# Designing a nanobody against a Bacillota mRNA interferase

A glutamate juts from a helix of the target, an mRNA interferase from Bacillota, placing a negative charge among exposed hydrophobic side chains. The starting nanobody is modelled with its CDR2 loop against this residue.

Target sequence: MRRGEVYFVDFGKDKTTHKQCGIRPAVIVSNNRGNGHGPTVTVVPLTGNIHKRPEMPTHVQIPLSSCIGLKRPSMALAEQVDTVDKIKEKDKIGEIHDNLLMEQITVALQIQIGVFEEYN

Starting nanobody: EVQLVESGGGLVQPGGSLRLSCAASGFPFVLYYMSWVRQAPGKGLEWVAVISQLGRTTDYVDSVKGRFTISRDNAKKSLYLQMNSLRAEDTAVYYCARIKGVLPRSVEGVDVRGQGTLVTVSS

Modelled complex:
Amino acid sequence: MRRGEVYFVDFGKDKTTHKQCGIRPAVIVSNNRGNGHGPTVTVVPLTGNIHKRPEMPTHVQIPLSSCIGLKRPSMALAEQVDTVDKIKEKDKIGEIHDNLLMEQITVALQIQIGVFEEYN
Amino acid sequence: EVQLVESGGGLVQPGGSLRLSCAASGFPFVLYYMSWVRQAPGKGLEWVAVISQLGRTTDYVDSVKGRFTISRDNAKKSLYLQMNSLRAEDTAVYYCARIKGVLPRSVEGVDVRGQGTLVTVSS
């Protein structure tokens, strides 16, 4: 599993939370040094609801052209970043090769965790 | 109010160099891809270069690769284009552009641009 790869991920079945649940596509965002050596990866879930608050700076549009295995345009939800066991990864969907898009996801994660004073 | 103000254009001989600057204001500069686009006399807009939010990734139209370098200074909210080995076909009005959405390597991704600065490459 490497950074930029997209998998179906089982986020569990607890529907009483505001988090993503069930089997969802997700992009691996953890660094590859850690990805090769541990039982977990860090992921950002994707949603097909690309029109729900698309202006949020933690939301990143993922066009079909950027990931061949996606069946529809998707939106990454960096505010829902999660650590998951590798065993919960299902089928690999594809990979995002575009470094511009991966950096946009990285910036969305930095916004979520308060790196930029403009958002604190 | 969102503003992009270009400077540094002028007349230069073929083989010469210019450095374009763009001062950005009125928006959170670090959150956007930034781009240079240009318009040659009698032609449409052409995408020239793009730089990612943190400056880690750049890309260029093939005709300028190896000659032009895009950079940014997020502390100064400034975008730059270093143009070396200039050719007559580089003659154009150059625009600083903010990119929104999923098309960072095209003019279709531009949501805001400045008034432009003229670069003339002539003997």
């Amino acid at each position: 599993m490497r950074r930029g790869e997209v998998y179906f991920v089982d986020f569990g079945k607890d529907k009483t939370t505001h988090k993503q649940c069930g089997i969802r596509p997700a992009v691996i965002v953890s660094n590859n040094r850690g990805n090769g050596h541990g039982p977990t990866v860090t992921v950002v879930p994707l949603t097909g609801n690309i029109h729900k608050r698309p202006e949020m700076p933690t939301h990143v549009q993922i066009p079909l052209s950027s990931c061949i295995g996606l069946k529809r345009p998707s939106m990454a939800l960096a505010e829902q970043v999660d650590t998951v066991d590798k065993i919960k990864e299902k089928d690999k969907i594809g990979e995002i090769h575009d470094n511009l898009l991966m950096e946009q996801i990285t910036v969305a994660l930095q916004i979520q965790i308060g790196v930029f004073e403009e958002y604190n | 109010e969102v503003q992009l103000v270009e400077s540094g254009g002028g007349l230069v001989q073929p083989g010469g160099s210019l450095r374009l600057s763009c001062a950005a204001s009125g928006f959170p500069f670090v959150l956007y891809y930034m781009s240079w686009v240009r318009q040659a006399p009698g032609k449409g807009l052409e995408w020239v270069a793009v730089i990612s939010q943190l400056g880690r990734t750049t890309d260029y139209v093939d005709s300028v690769k190896g000659r032009f370098t895009i950079s940014r200074d997020n502390a100064k909210k400034s975008l730059y284009l270093q143009m070396n080995s200039l050719r007559a076909e580089d003659t154009a009005v150059y625009y600083c552009a903010r990119i929104k959405g999923v098309l960072p390597r095209s003019v279709e991704g531009v949501d805001v641009r400045g008034q432009g600065t003229l670069v003339t490459v002539s003997s």

All structures here are computed, and each effect on binding is a prediction drawn from the modelled interface rather than a measurement. Numbering runs sequentially along each chain and follows no antibody scheme.

The glutamate is target Glu103, initially contacted by binder Ser52, Leu54 and Arg56. In the binder's CDR1, Val30 and Leu31 cover target Ile111, Phe116 and Tyr119, while Tyr33 meets target Leu100 and Gln104. From CDR3, binder Arg105 reaches target Asp98. Each design is made from the current lead, which at first is the starting nanobody, and all mutations are in the binder.

1. What does Val30Gly/Tyr33Phe/Ser52Leu do? It is predicted to impair binding severely. In the lead, Val30 rests on target Phe116, Tyr33 hydrogen-bonds to target Gln104 and the backbone of Leu100 and Leu101, and Ser52 bonds to target Glu103. The mutations remove a hydrophobic side chain and both hydroxyls, but the variant cannot be placed reliably on the target, and no single change can be blamed.

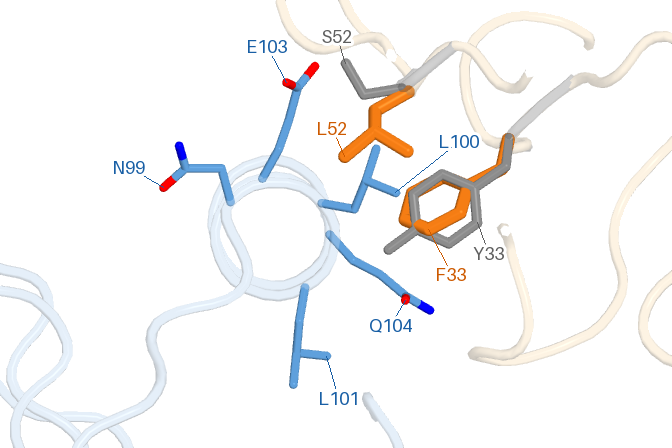
Tyr33Phe and Ser52Leu are laid onto the earlier pose near target Leu100, Glu103 and Gln104, with old side chains gray, new ones orange and target residues blue. Here and below, any dashes link polar atoms that lie close in one sampled model; the discussion ignores those that don't recur across predictions.

2. How does Arg105His fare? Predicted binding is much weaker, and the binder's position becomes uncertain. Arg105 forms a salt bridge with target Asp98 and lies against target Leu100. Histidine is shorter and mostly uncharged at neutral pH, so it probably cannot maintain that pairing.

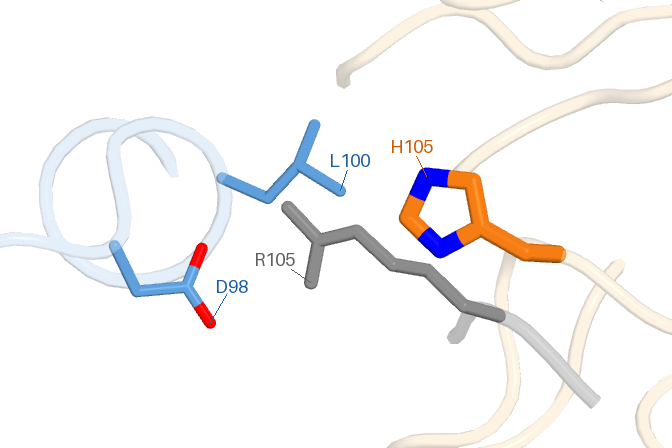
Arg105His is shown with target Asp98 and Leu100.

3. What follows from Ser52Asp/Gln53Arg/Arg105Lys? The modelled interaction gets far weaker. The original residues contact target Glu103, Val107 and Asp98, respectively, and the variant has no dependable binding geometry. An acid beside a glutamate, a charge beside a valine and a shorter salt-bridge partner could each contribute.

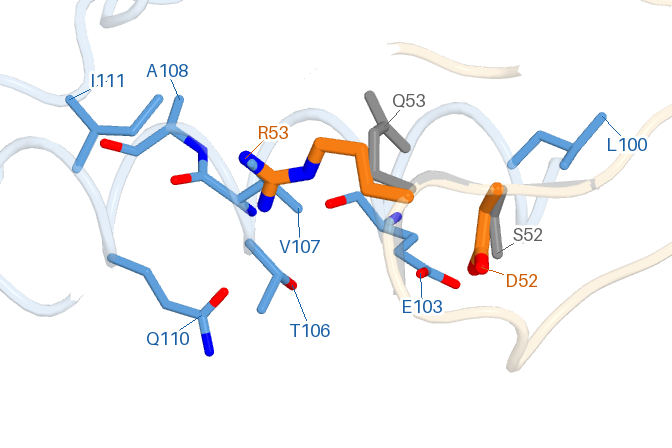
Gln53Arg and Ser52Asp are superimposed on the earlier pose near target Glu103, Val107 and Gln110.

4. Does Asp111Glu change anything? It is expected to reduce affinity. This CDR3 aspartate has no lasting contact with the target, and the variant's placement is unclear, so contacts do not explain the result.

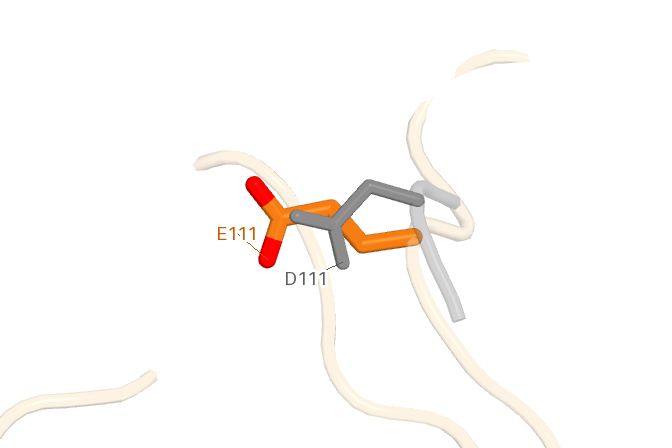
Asp111Glu is shown with no target residue close enough to draw.

5. What happens with Gly55Val? This design is predicted to bind worse, with no well-defined complex. Gly55 only grazes target Glu103. Glycine allows backbone angles that are difficult for branched valine, so the cost may lie in the shape of the CDR2 turn.

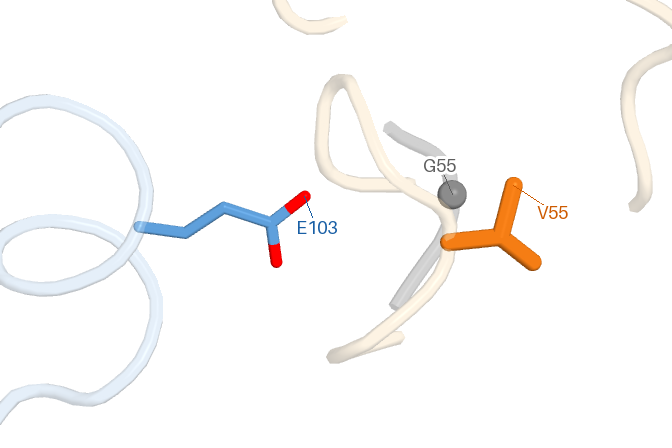
Gly55Val appears beside target Glu103.

6. How does Pro28Arg/Tyr33Arg/Gly101Ile compare with the lead? Predicted binding is far weaker. Pro28 lightly brushes target Glu118 and Tyr119, Gly101 brushes target Gln104, and Tyr33 sits against target Leu100 and Gln104. Added charge near the leucine or altered loop shapes could be responsible, but there is no trustworthy arrangement to inspect.

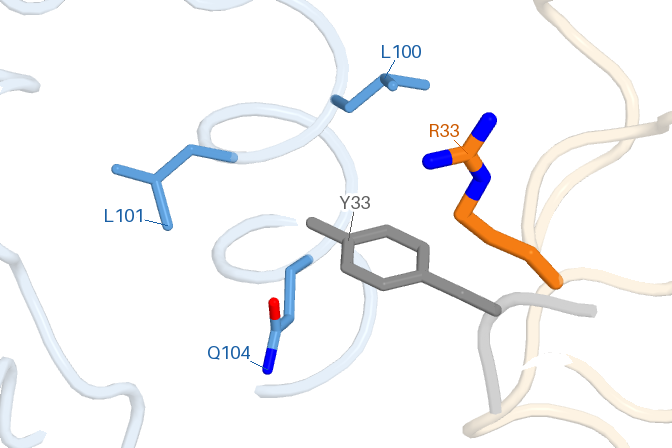
Tyr33Arg is drawn with target Leu100, Leu101 and Gln104.

7. What does Ser52Asp do alone? It is expected to reduce affinity sharply. Ser52 hydrogen-bonds to target Glu103, whereas aspartate would put one negative charge beside another. Repulsion is a likely explanation, although the new geometry is unresolved. This mutation is enough to produce a large predicted loss without its companions from design 3.

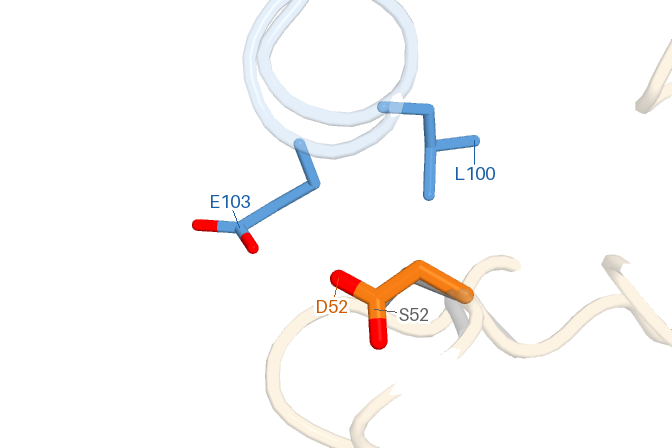
Ser52Asp is shown near target Leu100 and Glu103.

8. What is the effect of Leu31Val/Thr57Ile/Gly101Glu? The combination is predicted to impair binding. Leu31 lies against target Ile111 and Tyr119, Thr57 against target Asn99 and Leu100, and Gly101 at the edge of target Gln104. Shortening the leucine might loosen its hydrophobic fit, but the variant's position is doubtful and the three effects cannot be separated.

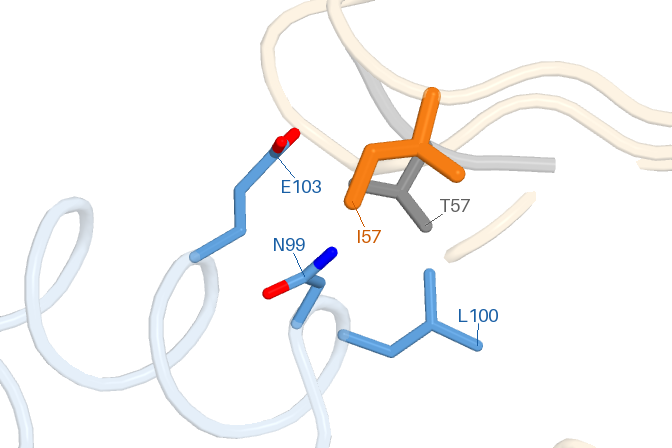
Thr57Ile appears with target Asn99, Leu100 and Glu103.

9. Where does Arg56His leave the design? Predicted binding is about the same, and the starting nanobody remains the current lead. Histidine rests against target Glu103 just as arginine does. This suggests that a full positive charge at position 56 adds little, despite the neighbouring acid.

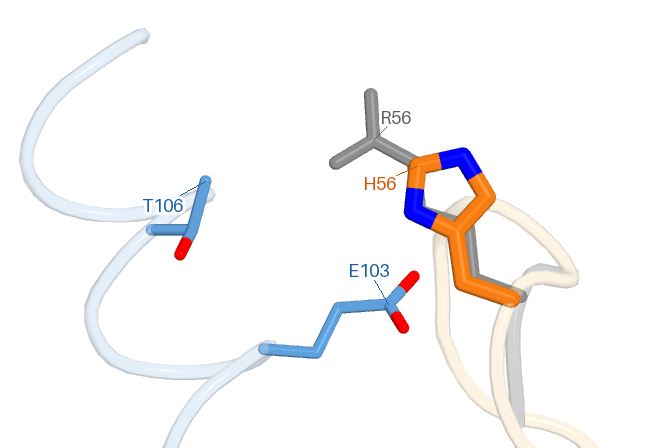
Arg56His is drawn beside target Glu103 and Thr106.

10. What comes of Thr57His? It is predicted to improve binding, and this design becomes the current lead. Threonine touches target Asn99 and Leu100, while histidine touches target Asn99 and Glu103. The backbone of binder Gln53 also gains a hydrogen bond to Glu103, so the benefit may come from CDR2 settling more closely around the glutamate.

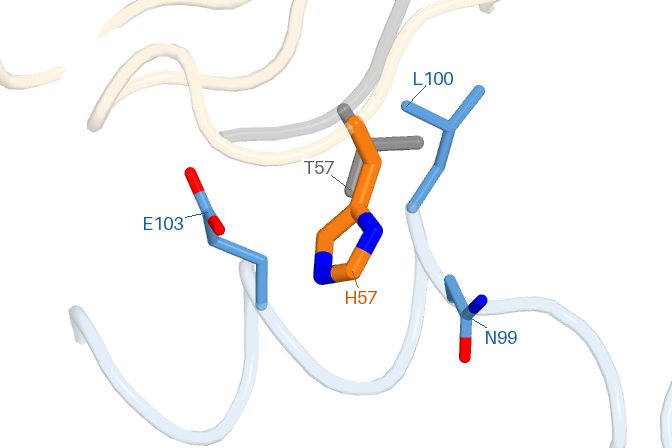
Thr57His is shown with target Asn99, Leu100 and Glu103.

11. How does Val50Lys/Gly55His/His57Pro fare? The modelled interaction gets much weaker, and no reliable placement emerges. In the current lead, Val50 skims target Leu100, the Gly55 backbone bonds to target Glu103, and His57 contacts target Asn99 and Glu103. Losing glycine and adding proline could distort the turn, while lysine brings charge toward a hydrophobic side chain.

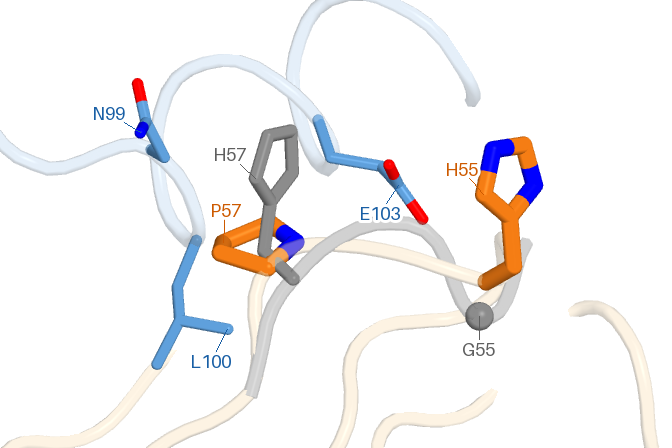
His57Pro and Gly55His are laid onto the earlier pose beside target Asn99, Leu100 and Glu103.

12. What does Arg105Lys do by itself? The design is predicted to bind far worse, with its orientation left unsettled. Lysine keeps the positive charge but lacks arginine's reach and its flat, hydrogen-bonding guanidinium group. Together with Arg105His, this suggests that bridging to target Asp98 alongside Leu100 depends on side-chain geometry as well as charge.

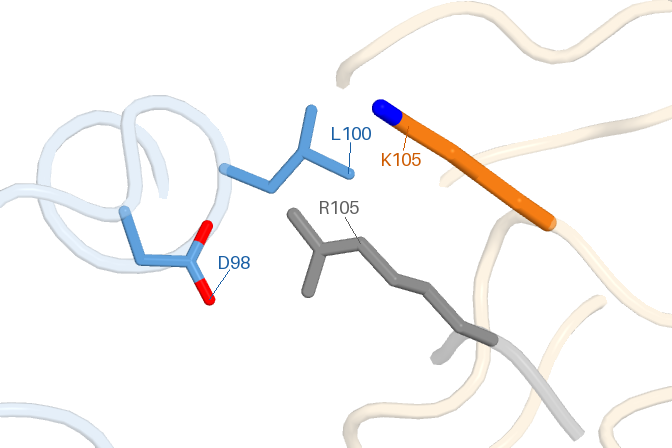
Arg105Lys appears beside target Asp98 and Leu100.

13. What results from Tyr33Asp/Leu54Gln/Gly101Glu? These mutations are expected to reduce affinity greatly. Tyr33 covers target Leu100 and Gln104, Leu54 leans on target Glu103 and Val107, and Gly101 just reaches target Gln104. Two acids and an amide may be too polar for this partly hydrophobic surface, though the variant's contacts cannot be assigned.

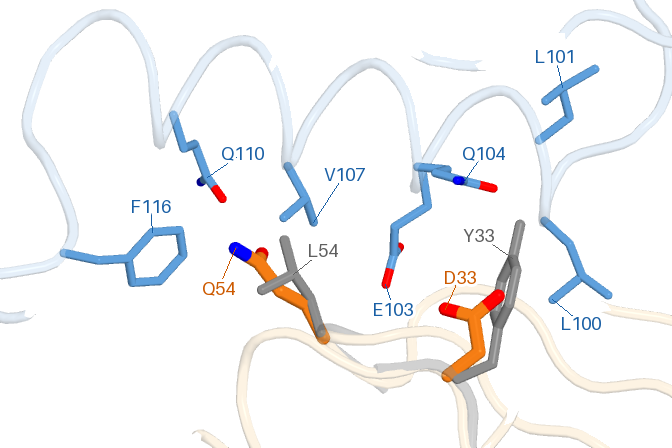
Leu54Gln and Tyr33Asp are overlaid on the earlier pose near target Leu100, Glu103, Gln104 and Val107.

14. What happens with Tyr33Ile? Predicted binding is stronger, and Ile33 joins His57 in the current lead. Tyrosine's hydrogen bonds to target Gln104 and the Leu100 backbone disappear, while isoleucine stays in contact with Gln104. Binder Val50 now fits against target Leu100, and binder Gln53 against target Gln104. The smaller hydrophobic side chain may let its neighbours approach closely enough to outweigh the lost bonds.

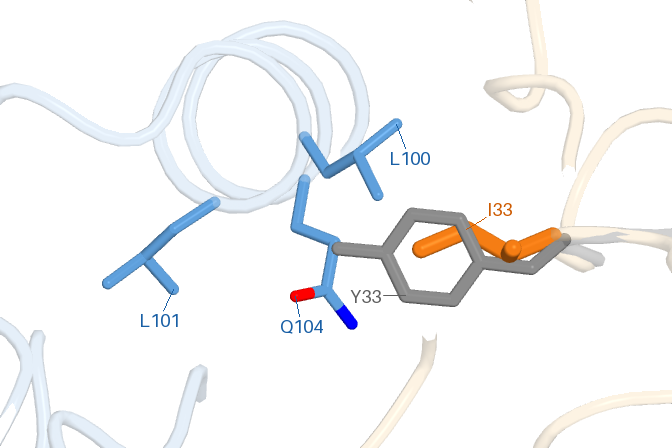
Tyr33Ile is drawn with target Leu100, Leu101 and Gln104.

15. How does Gly55Ser affect the interaction? It is predicted to impair binding severely. Both residues make only glancing contact with target Glu103, and binder Pro28 gains contact with target Tyr119, so the contacts do not account for the loss. As with Gly55Val, the turn may need glycine's backbone freedom.

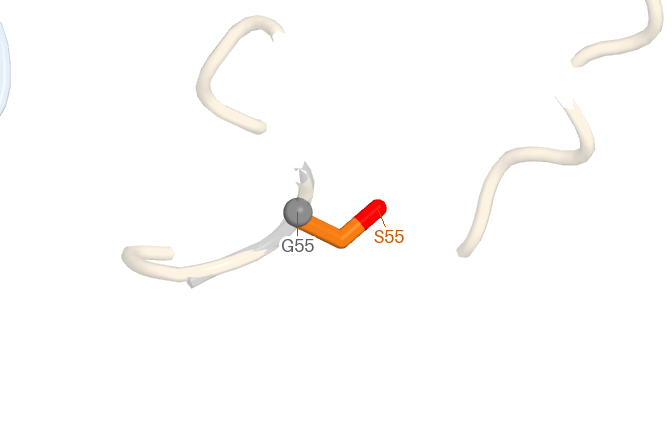
Gly55Ser is shown without any target residue near enough to draw.

16. What does Ser52Gly/His57Ser/Lys100Asn bring? It is expected to enhance affinity, and all three mutations enter the current lead. Position 52 gives up its hydrogen bond to target Glu103, but Ser57 bonds to that glutamate through both side chain and backbone, where histidine only rested against it. Ser57 also bonds to the backbone of target Asn99 and touches target Leu100, and the backbones of binder Gly55 and Arg56 gain bonds to Glu103. Meanwhile, binder Asn100 loses lysine's salt bridge to target Glu55, and binder Val102 and Arg105 lose contact with target Pro63 and Leu100, respectively. The richer network around Glu103 plausibly outweighs these losses, although no mutation can be credited alone.

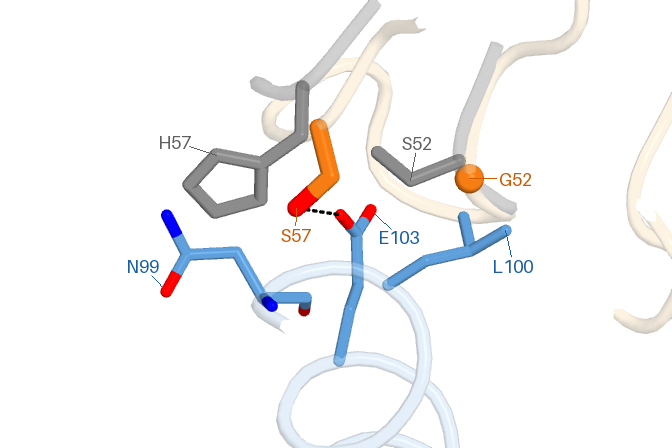
His57Ser and Ser52Gly appear with target Asn99, Leu100 and Glu103.

17. How does Leu31Ile/Gln53Ile/Val102Gln compare? The modelled interaction gets far weaker. Residue 31 trades target Ile111 for Val107, residue 53 adds contact with target Gln104, and residue 102 stays on target Gln61. Binder Gly101 gains a backbone bond to target Gln104, but binder Leu54 leaves Val107, and binder Gly55 and Arg56 lose their backbone bonds to target Glu103. The loosened CDR2 grip is a plausible cause, though it cannot be traced to one mutation.

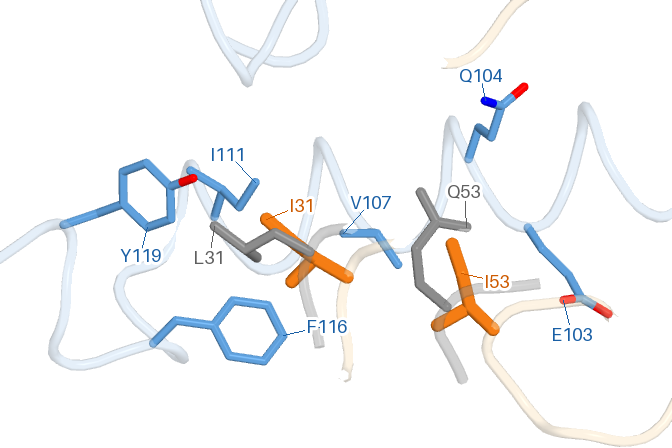
Leu31Ile and Gln53Ile are shown among target Glu103, Gln104, Val107, Ile111, Phe116 and Tyr119.

18. What is the effect of Gln53Leu? This design is predicted to bind worse, so the lead is unchanged. Leucine keeps the backbone bond to target Glu103 and the contact with target Val107, and adds target Gln104. Binder Leu54 and Arg105 pick up target Thr106 and Leu100, respectively, while binder Val102 shifts from target Gln61 to Pro63 and binder Leu31 loses target Phe116. The contacts give no clear explanation, though the gains may come at the expense of CDR1's fit.

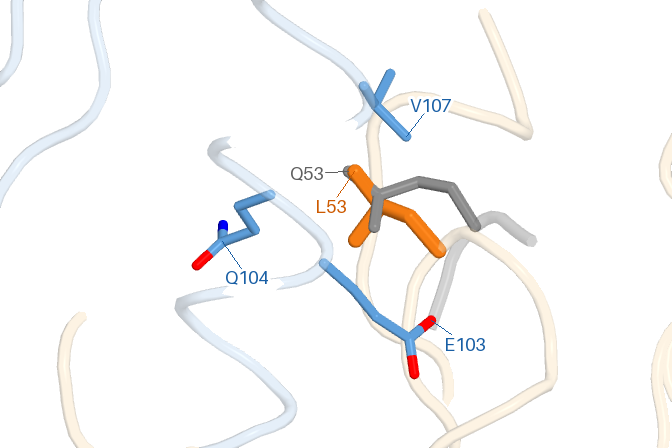
Gln53Leu is drawn beside target Glu103, Gln104 and Val107.

The best design overall is design 16, which carries Tyr33Ile/Ser52Gly/Thr57Ser/Lys100Asn relative to the starting nanobody and is predicted to bind far better than it does. Its interface is modelled with confidence.

Final nanobody: EVQLVESGGGLVQPGGSLRLSCAASGFPFVLYIMSWVRQAPGKGLEWVAVIGQLGRSTDYVDSVKGRFTISRDNAKKSLYLQMNSLRAEDTAVYYCARINGVLPRSVEGVDVRGQGTLVTVSS

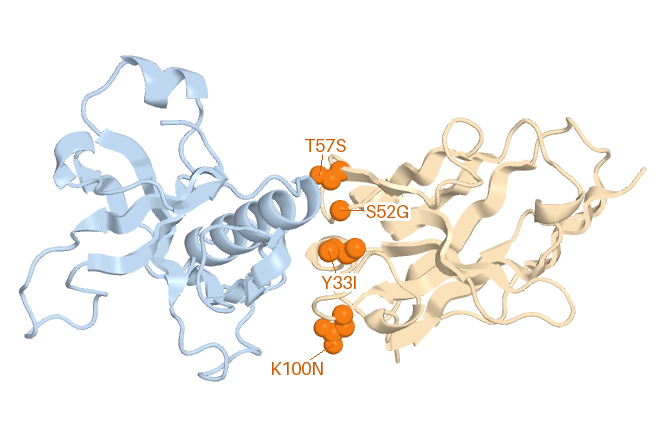
The whole final complex is shown with the target pale blue, the binder pale orange and the side chains that differ from the start as orange spheres.

Against this target, the predictions favor a CDR2 loop that surrounds target Glu103 with hydrogen bonds, supplied by the backbone of binder residues 53 to 57 and the Ser57 hydroxyl. That loop does best with glycine at 55, glutamine rather than leucine at 53, and a small, uncharged residue at 52. Position 56 accepts arginine or histidine. In CDR3, the predictions strongly favor arginine at 105, opposite target Asp98.

Around these polar anchors, the favored design uses hydrophobic side chains. Binder Val30 and Leu31 cover the target's Ile111, Phe116 and Tyr119 patch, binder Leu54 meets target Val107, and binder Val50 and Pro104 flank target Leu100. At binder position 33, isoleucine is preferred to tyrosine beside target Gln104. The predictions argue against an acid at 52, replacing Gly55, and even the conservative-looking Arg105Lys and Asp111Glu. Adding charge beside the hydrophobic patches also looks unfavorable, although that evidence comes only from combined mutations.